# An antibody Fv at the helices and loop of excisionase

Our starting design is an antibody Fv that sits across a helical stretch of excisionase and reaches over to a nearby loop.

Target: MTEVEKTAQQEFDEIYITSSEIGQELGVCRATLVNARRRGLLPDPIIVNGAQIFIWKRDVVRPYLDAWRIMLQARRGELV

Starting design: VH: EVQLQESGPSLVKPSQTLSLTCSVTGDSITKNFWSWIRKFPGNKLEYMGYIAADGFTVYHPSLKSRISITRDTSKNQHYLQLSSVTTEDTATYYCANFFGDYWGEGTLVTVSA VL: DIVLTQSPATLSVTPGDSVSLSCRASQSVSNYLHWYQQKSHESPRLLIKYATTRVSGIPSRFSGSGSGTDFTLSINSVETEDFGMYFCQQLYSALLTFGGGTKLEIK

Here is the predicted structure of the unmutated complex.
Amino acid sequence: MTEVEKTAQQEFDEIYITSSEIGQELGVCRATLVNARRRGLLPDPIIVNGAQIFIWKRDVVRPYLDAWRIMLQARRGELV
Amino acid sequence: EVQLQESGPSLVKPSQTLSLTCSVTGDSITKNFWSWIRKFPGNKLEYMGYIAADGFTVYHPSLKSRISITRDTSKNQHYLQLSSVTTEDTATYYCANFFGDYWGEGTLVTVSA
Amino acid sequence: DIVLTQSPATLSVTPGDSVSLSCRASQSVSNYLHWYQQKSHESPRLLIKYATTRVSGIPSRFSGSGSGTDFTLSINSVETEDFGMYFCQQLYSALLTFGGGTKLEIK
């Protein structure tokens, strides 16, 4: 078994998720994600100063993403 | 800190509408997703539906024709209405947040002629 | 519908025993499975979220394992306050469902 020391980028990626990755996961565009945030479907993000990038801790946002994913399934008629 | 309390009648006659209130303290209902769950005699749990932070609702398909979940943000309350009840709707009704970490105490509703 | 089958229905043990409770899903739910405890006259209490993550404040004797279709809740050295009902719940599908429950009772 070979152990490889994690880079700082790998450690960041394991803990944090960006608005871009959320958009890809849920199949929603940036405008939909911004609107969902203003409507309370996501918690407040961590803002990176000067970069205009929103990030979240994965474990904090995950329940919100699950609720939103389920809501999107219901809207698209994907209920069994 | 966050507390939920169900209220409403404990006895409802068949064919009537069951109406329950969930009062929330310690958090704004516009910042969370809120669920209704019921427990039947025999310890079977059924997830009935939820209301999202923006007011959108999701219902269990078997209940969709009879269920309504609404809210009053000024009172920080959300409501369950279940129409056309039968004795099979006898259960303990809980309100909870969607995430499952806050639950009300539950209220037993008996449907009996 | 995703059916969650819990076994055994009843598990009779003496305090100090270690036990495992099973939850099997009719199709994969990935890690979207929660475990709840419900004691008599109490509301459900979330123990384990996402199959393996113990909720803050839950004693370390509780642990969860599994993914996909086969999940286990383990209690190492059962204490008298642990007796009651245990339920699994999936949140993979928009039609959220619970398992039928396992009653943990004193022998």

Every structure and effect on binding we discuss is a computer prediction and may be mistaken. HC and LC mark the binder's heavy and light chains, numbered sequentially rather than by an antibody scheme.

In the middle, HC F33 and F98 rest against target A67, while HC Y50 hydrogen-bonds to the backbone of target A67 and M71. At the loop, HC A53 meets target G40, and beside it HC D54 forms a salt bridge with target R39. Across the site, LC Y50 hydrogen-bonds to target D66, and the backbones of LC L91 and Y92 to target R69.

## The central helix and R69

We begin with HC Y50L+F98L, which is predicted to be neutral. L98 still touches target A67, but L50, lacking the tyrosine's reach and hydroxyl, makes no lasting contact. A new hydrogen bond from the HC K31 backbone to target Y64 may compensate. We keep the starting design.

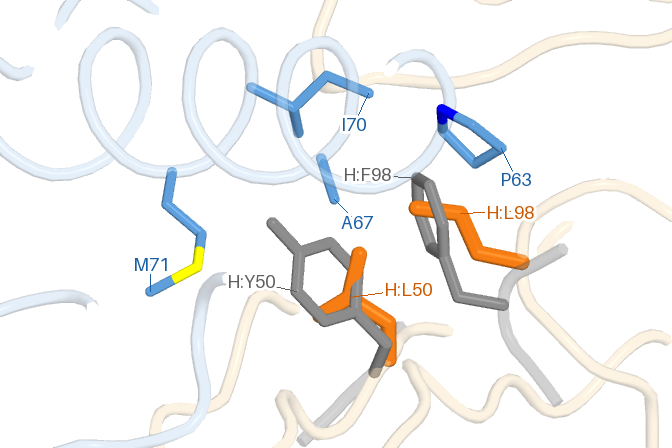
HC Y50L+F98L beside target P63, A67, I70 and M71, with old side chains gray, new ones orange and target residues blue. Only one of the repeated predictions is pictured each time, with dashes for its possible hydrogen bonds; the text follows the consensus of the predictions, so the two can differ.

LC Y92I is predicted to improve binding greatly. Both residues hydrogen-bond to target R69 through the backbone, and the one addition is a contact between HC F98 and target D66. That hardly explains so large an effect, though shedding the bulky ring may let the loop settle. This becomes the best design so far, and we build on it.

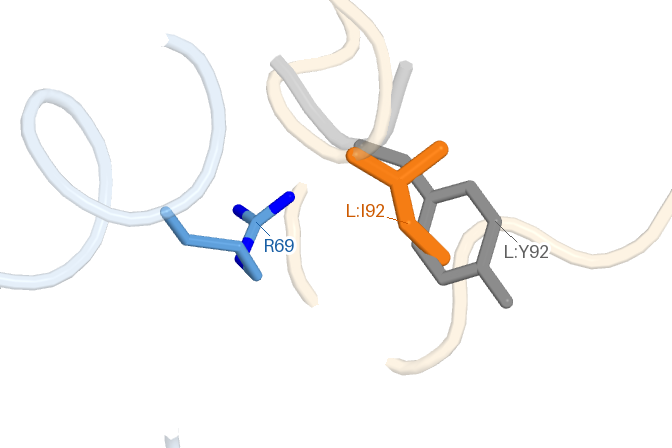
LC Y92I with target R69.

With HC F33W+F56P+F98I, predicted affinity is far lower. The model cannot place the binder reliably, so we know only the old contacts: F33 against target L41, Y64, A67 and M71, F56 against M71 and R75, and F98 against D66, A67 and I70. Reshaping three aromatic side chains at once probably disturbs the fit, but we cannot single one out.

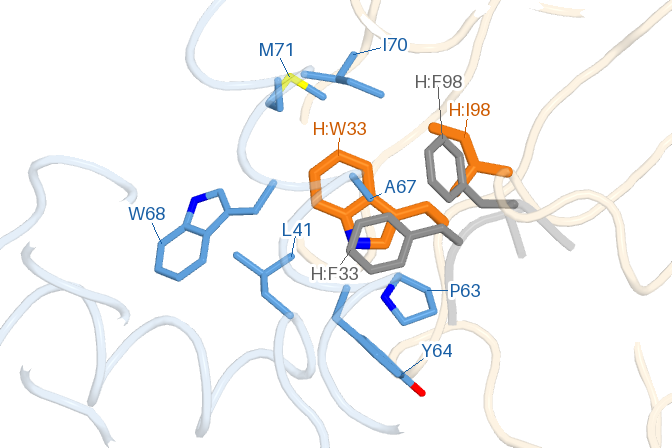
HC F33W+F98I among target L41, P63, Y64, A67, W68, I70 and M71.

Next, HC F98H with LC S93I underperforms badly in silico. The smaller, more polar histidine keeps target A67 but gives up D66 and I70, and HC F33 loses target Y64. Where S93 only grazed the target, I93 reaches its V80. Thinner central packing is a plausible cause, although neither edit is tested alone.

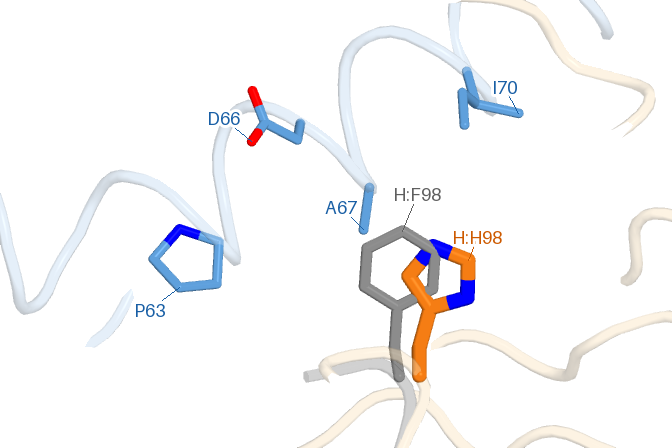
HC F98H with target P63, D66, A67 and I70.

HC A52W with LC I92W is predicted to be strongly deleterious. W52 adds target A67 to the alanine's contact with M71, and W92 lies against target R69 while keeping its backbone bond. Meanwhile, HC Y50 loses its hydrogen bond to target A67 and its packing with I70 and M71. The tryptophan at HC 52 may crowd it, and a ring at LC 92 may be a burden too.

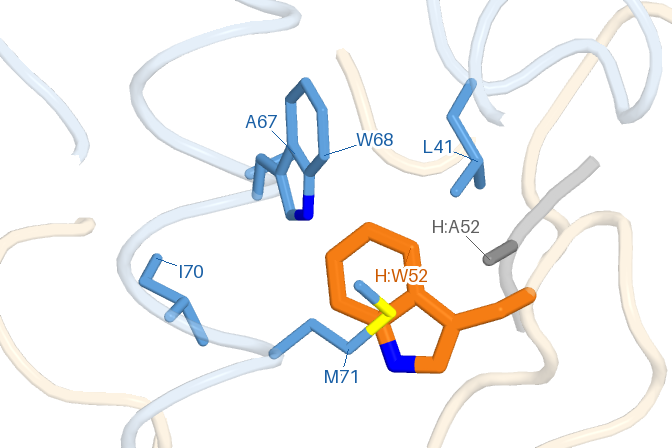
HC A52W with target L41, A67, W68, I70 and M71.

## The surface around I70

LC A94P is predicted to impair binding. Alanine touches target L79, and proline adds I70 and Q73, so the contacts do not explain the decline. Proline restricts the backbone, which might be awkward in this setting.

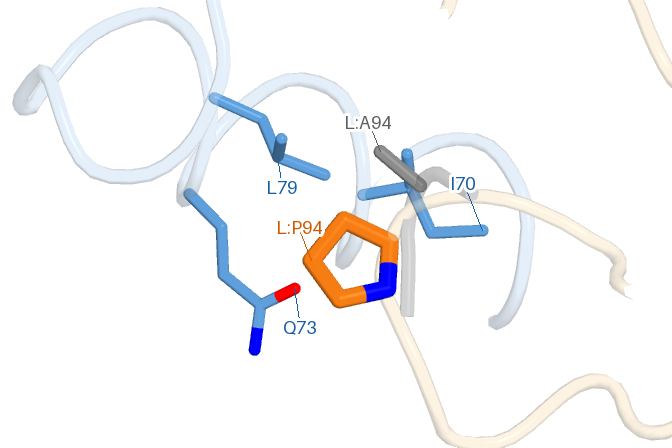
LC A94P near target I70, Q73 and L79.

For HC V58I, predicted affinity falls sharply. Valine meets target M71, and isoleucine also reaches I70 and A74, but LC L96 loses its own contact with target I70. One extra carbon seems enough to displace a neighbour, suggesting that this space is already full.

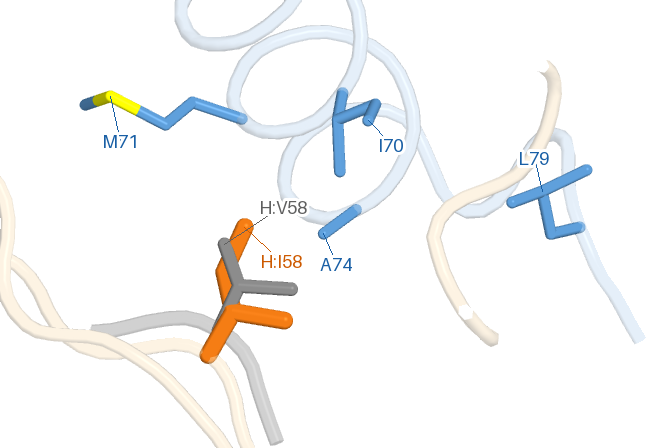
HC V58I with target I70, M71, A74 and L79.

## R39 and the G40 loop

HC D54E with LC S93A is predicted to impair binding severely. D54 forms the salt bridge with target R39 and touches L41, while S93 only brushes target I70 and Q73. The variant has no trustworthy docked structure. Glutamate keeps the charge but carries it farther out, which may spoil the geometry, though the serine edit could also matter.

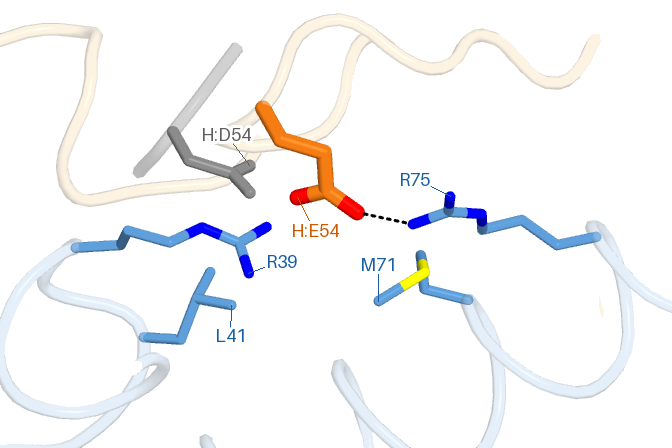
HC D54E with target R39, L41, M71 and R75.

Now HC K31L+N32G with LC A94P outperforms the best design so far in silico. L31 nestles against target G40 and Y64, which lysine scarcely reached. G32 forms a backbone-to-backbone hydrogen bond with target G40, where asparagine had no steady partner, and HC F33 gains target W68. Glycine's flexibility plausibly allows this closer approach.

P94 simply retains the contact with target L79. Since that edit was unfavourable alone, the HC pair probably supplies the gain. All three edits carry forward.

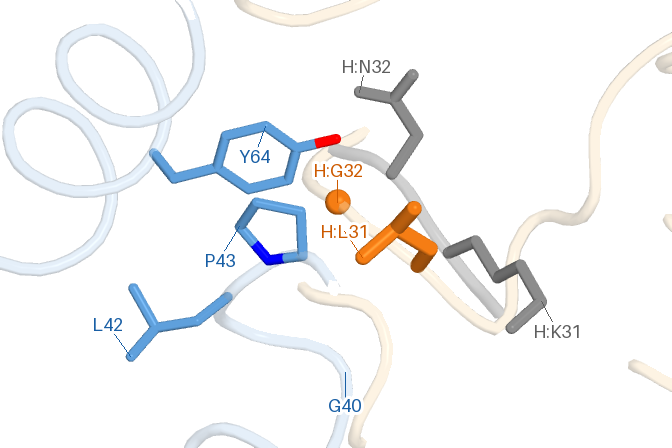
HC K31L+N32G beside target G40, L42, P43 and Y64.

## The light chain at D66 and R69

LC Y32L+L91K is predicted to be beneficial. L32 only skims target D66 and R69, whereas the tyrosine lay against D66, and K91 preserves the backbone bond to R69. Lysine might complement the negative charge of D66, but no salt bridge appears, so the gain remains unexplained. We adopt both edits.

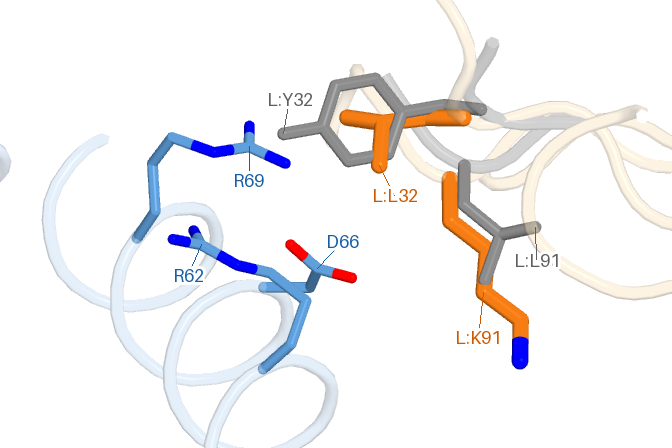
LC Y32L+L91K with target R62, D66 and R69.

LC I92Q leaves predicted affinity about where it is. The backbone bond to target R69 survives, while LC P94 trades target I70 for Q73. Evidently position 92 need not be hydrophobic. Isoleucine stays.

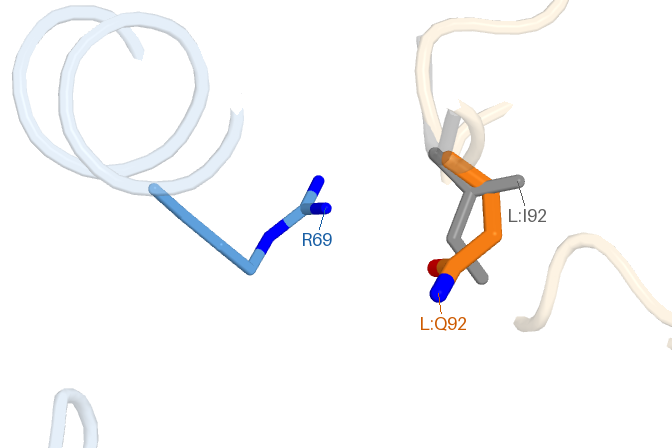
LC I92Q with target R69.

## The heavy chain at G40, P63 and Y64

HC G32N+F33I with LC P94Y gives much lower predicted affinity. N32 loses glycine's bond to target G40, and I33 touches only target M71, abandoning L41, Y64, A67 and W68. HC L31 also lets go of the target. Y94 extends from target I70 to Q73 and A74, and HC K64 pairs with target E78, but these gains apparently cannot make up for the losses around the loop.

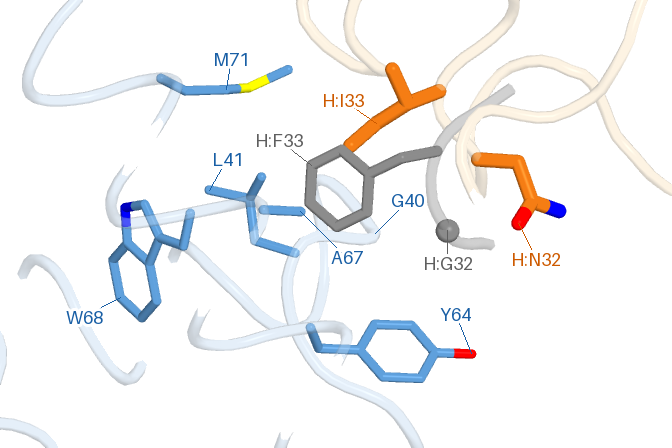
HC G32N+F33I with target G40, L41, Y64, A67, W68 and M71.

Combining HC L31S+A53Q with LC K91L is predicted to be highly deleterious. Serine is too short to do more than graze target G40 and Y64, and Q53 shifts from target G40 to L41. L91 keeps the backbone bond to target R69. HC G32 loses its hydrogen bond even though it is unedited, and HC F33 loses target Y64 and W68. This suggests that the loop contacts depend on one another.

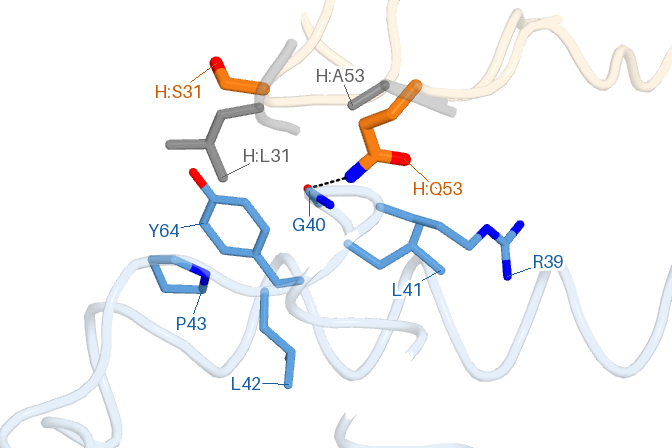
HC L31S+A53Q with target R39, G40, L41, L42, P43 and Y64.

HC F99N is predicted to make little difference. Asparagine touches target P63 just as phenylalanine does, and HC D54 picks up target L41. This contact seems not to need a ring, but we retain F99.

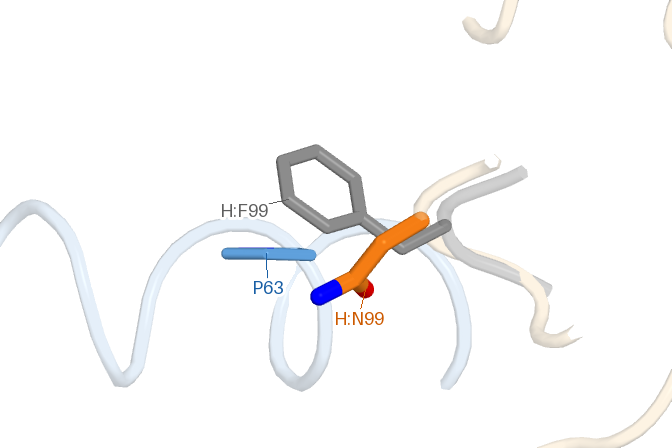
HC F99N with target P63.

## The rim at R69 and P63

LC I92L performs on a par with the best design so far in silico. Leucine keeps the backbone bond to target R69, so the branching of the side chain appears unimportant. We stay with isoleucine.

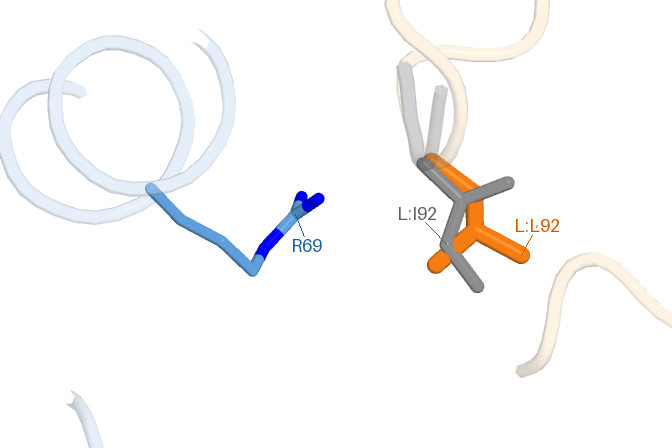
LC I92L with target R69.

HC T30K+F99L with LC I92R is also predicted to be neutral. K30, like threonine, is barely in reach of target R39 and G40, and L99 still meets target P63. R92 keeps the backbone bond but brings a positive charge near target R69. New contacts, from HC L31 to target P43 and from LC P94 to target Q73, may offset any repulsion. These edits are not adopted.

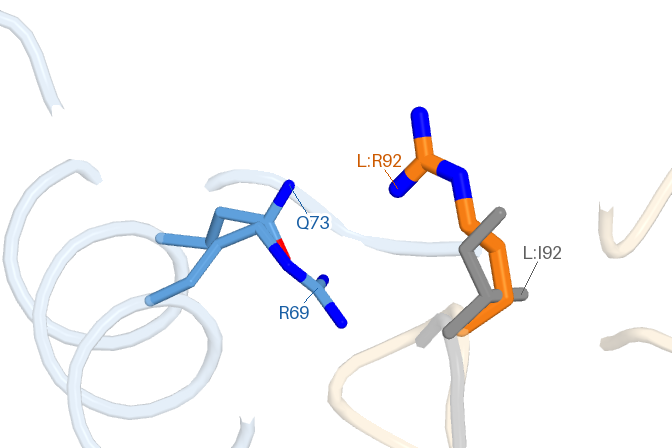
LC I92R with target R69 and Q73.

## What this target wants

The best design overall carries HC K31L+N32G and LC Y32L+L91K+Y92I+A94P. It is modelled with confidence, and its predicted affinity is far higher than that of the starting design.

Final design: VH: EVQLQESGPSLVKPSQTLSLTCSVTGDSITLGFWSWIRKFPGNKLEYMGYIAADGFTVYHPSLKSRISITRDTSKNQHYLQLSSVTTEDTATYYCANFFGDYWGEGTLVTVSA VL: DIVLTQSPATLSVTPGDSVSLSCRASQSVSNLLHWYQQKSHESPRLLIKYATTRVSGIPSRFSGSGSGTDFTLSINSVETEDFGMYFCQQKISPLLTFGGGTKLEIK

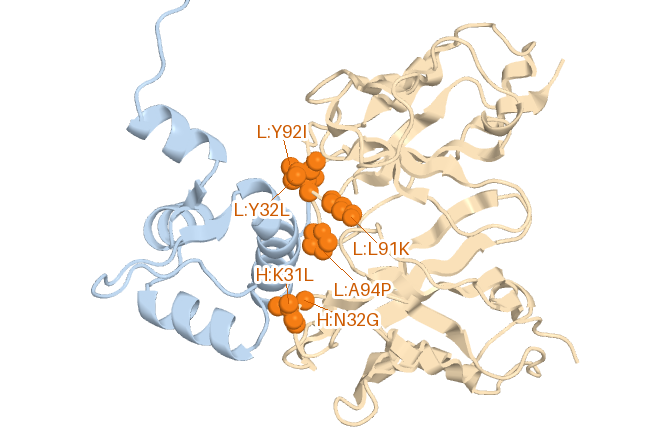
The whole final complex, with the target pale blue, the binder pale orange and side chains that differ from the start as orange spheres.

The predictions favor a close fit at the target's G40 loop: a hydrophobic leucine at HC 31, glycine at HC 32 for the backbone bond, a small alanine at HC 53, and aspartate at HC 54 facing target R39. Along the helix, they favor keeping phenylalanine at HC 33, 56 and 98 to cover the surface from target Y64 to R75. Most of this evidence comes from combined edits, and HC Y50L+F98L shows some latitude.

On the light chain, the preferred design keeps Y50 bonded to target D66 and pairs L32 with K91. Positions 91 and 92 hold target R69 through their backbones, and 92 fares best without an aromatic ring. HC 99 accepts varied side chains.

The predictions argue against extra bulk near target I70 and M71, as at HC 58 and possibly HC 52, and against proline at LC 94 as a lone edit. On this target, a side chain that touches more can still lower predicted affinity, so always check what its neighbours lose.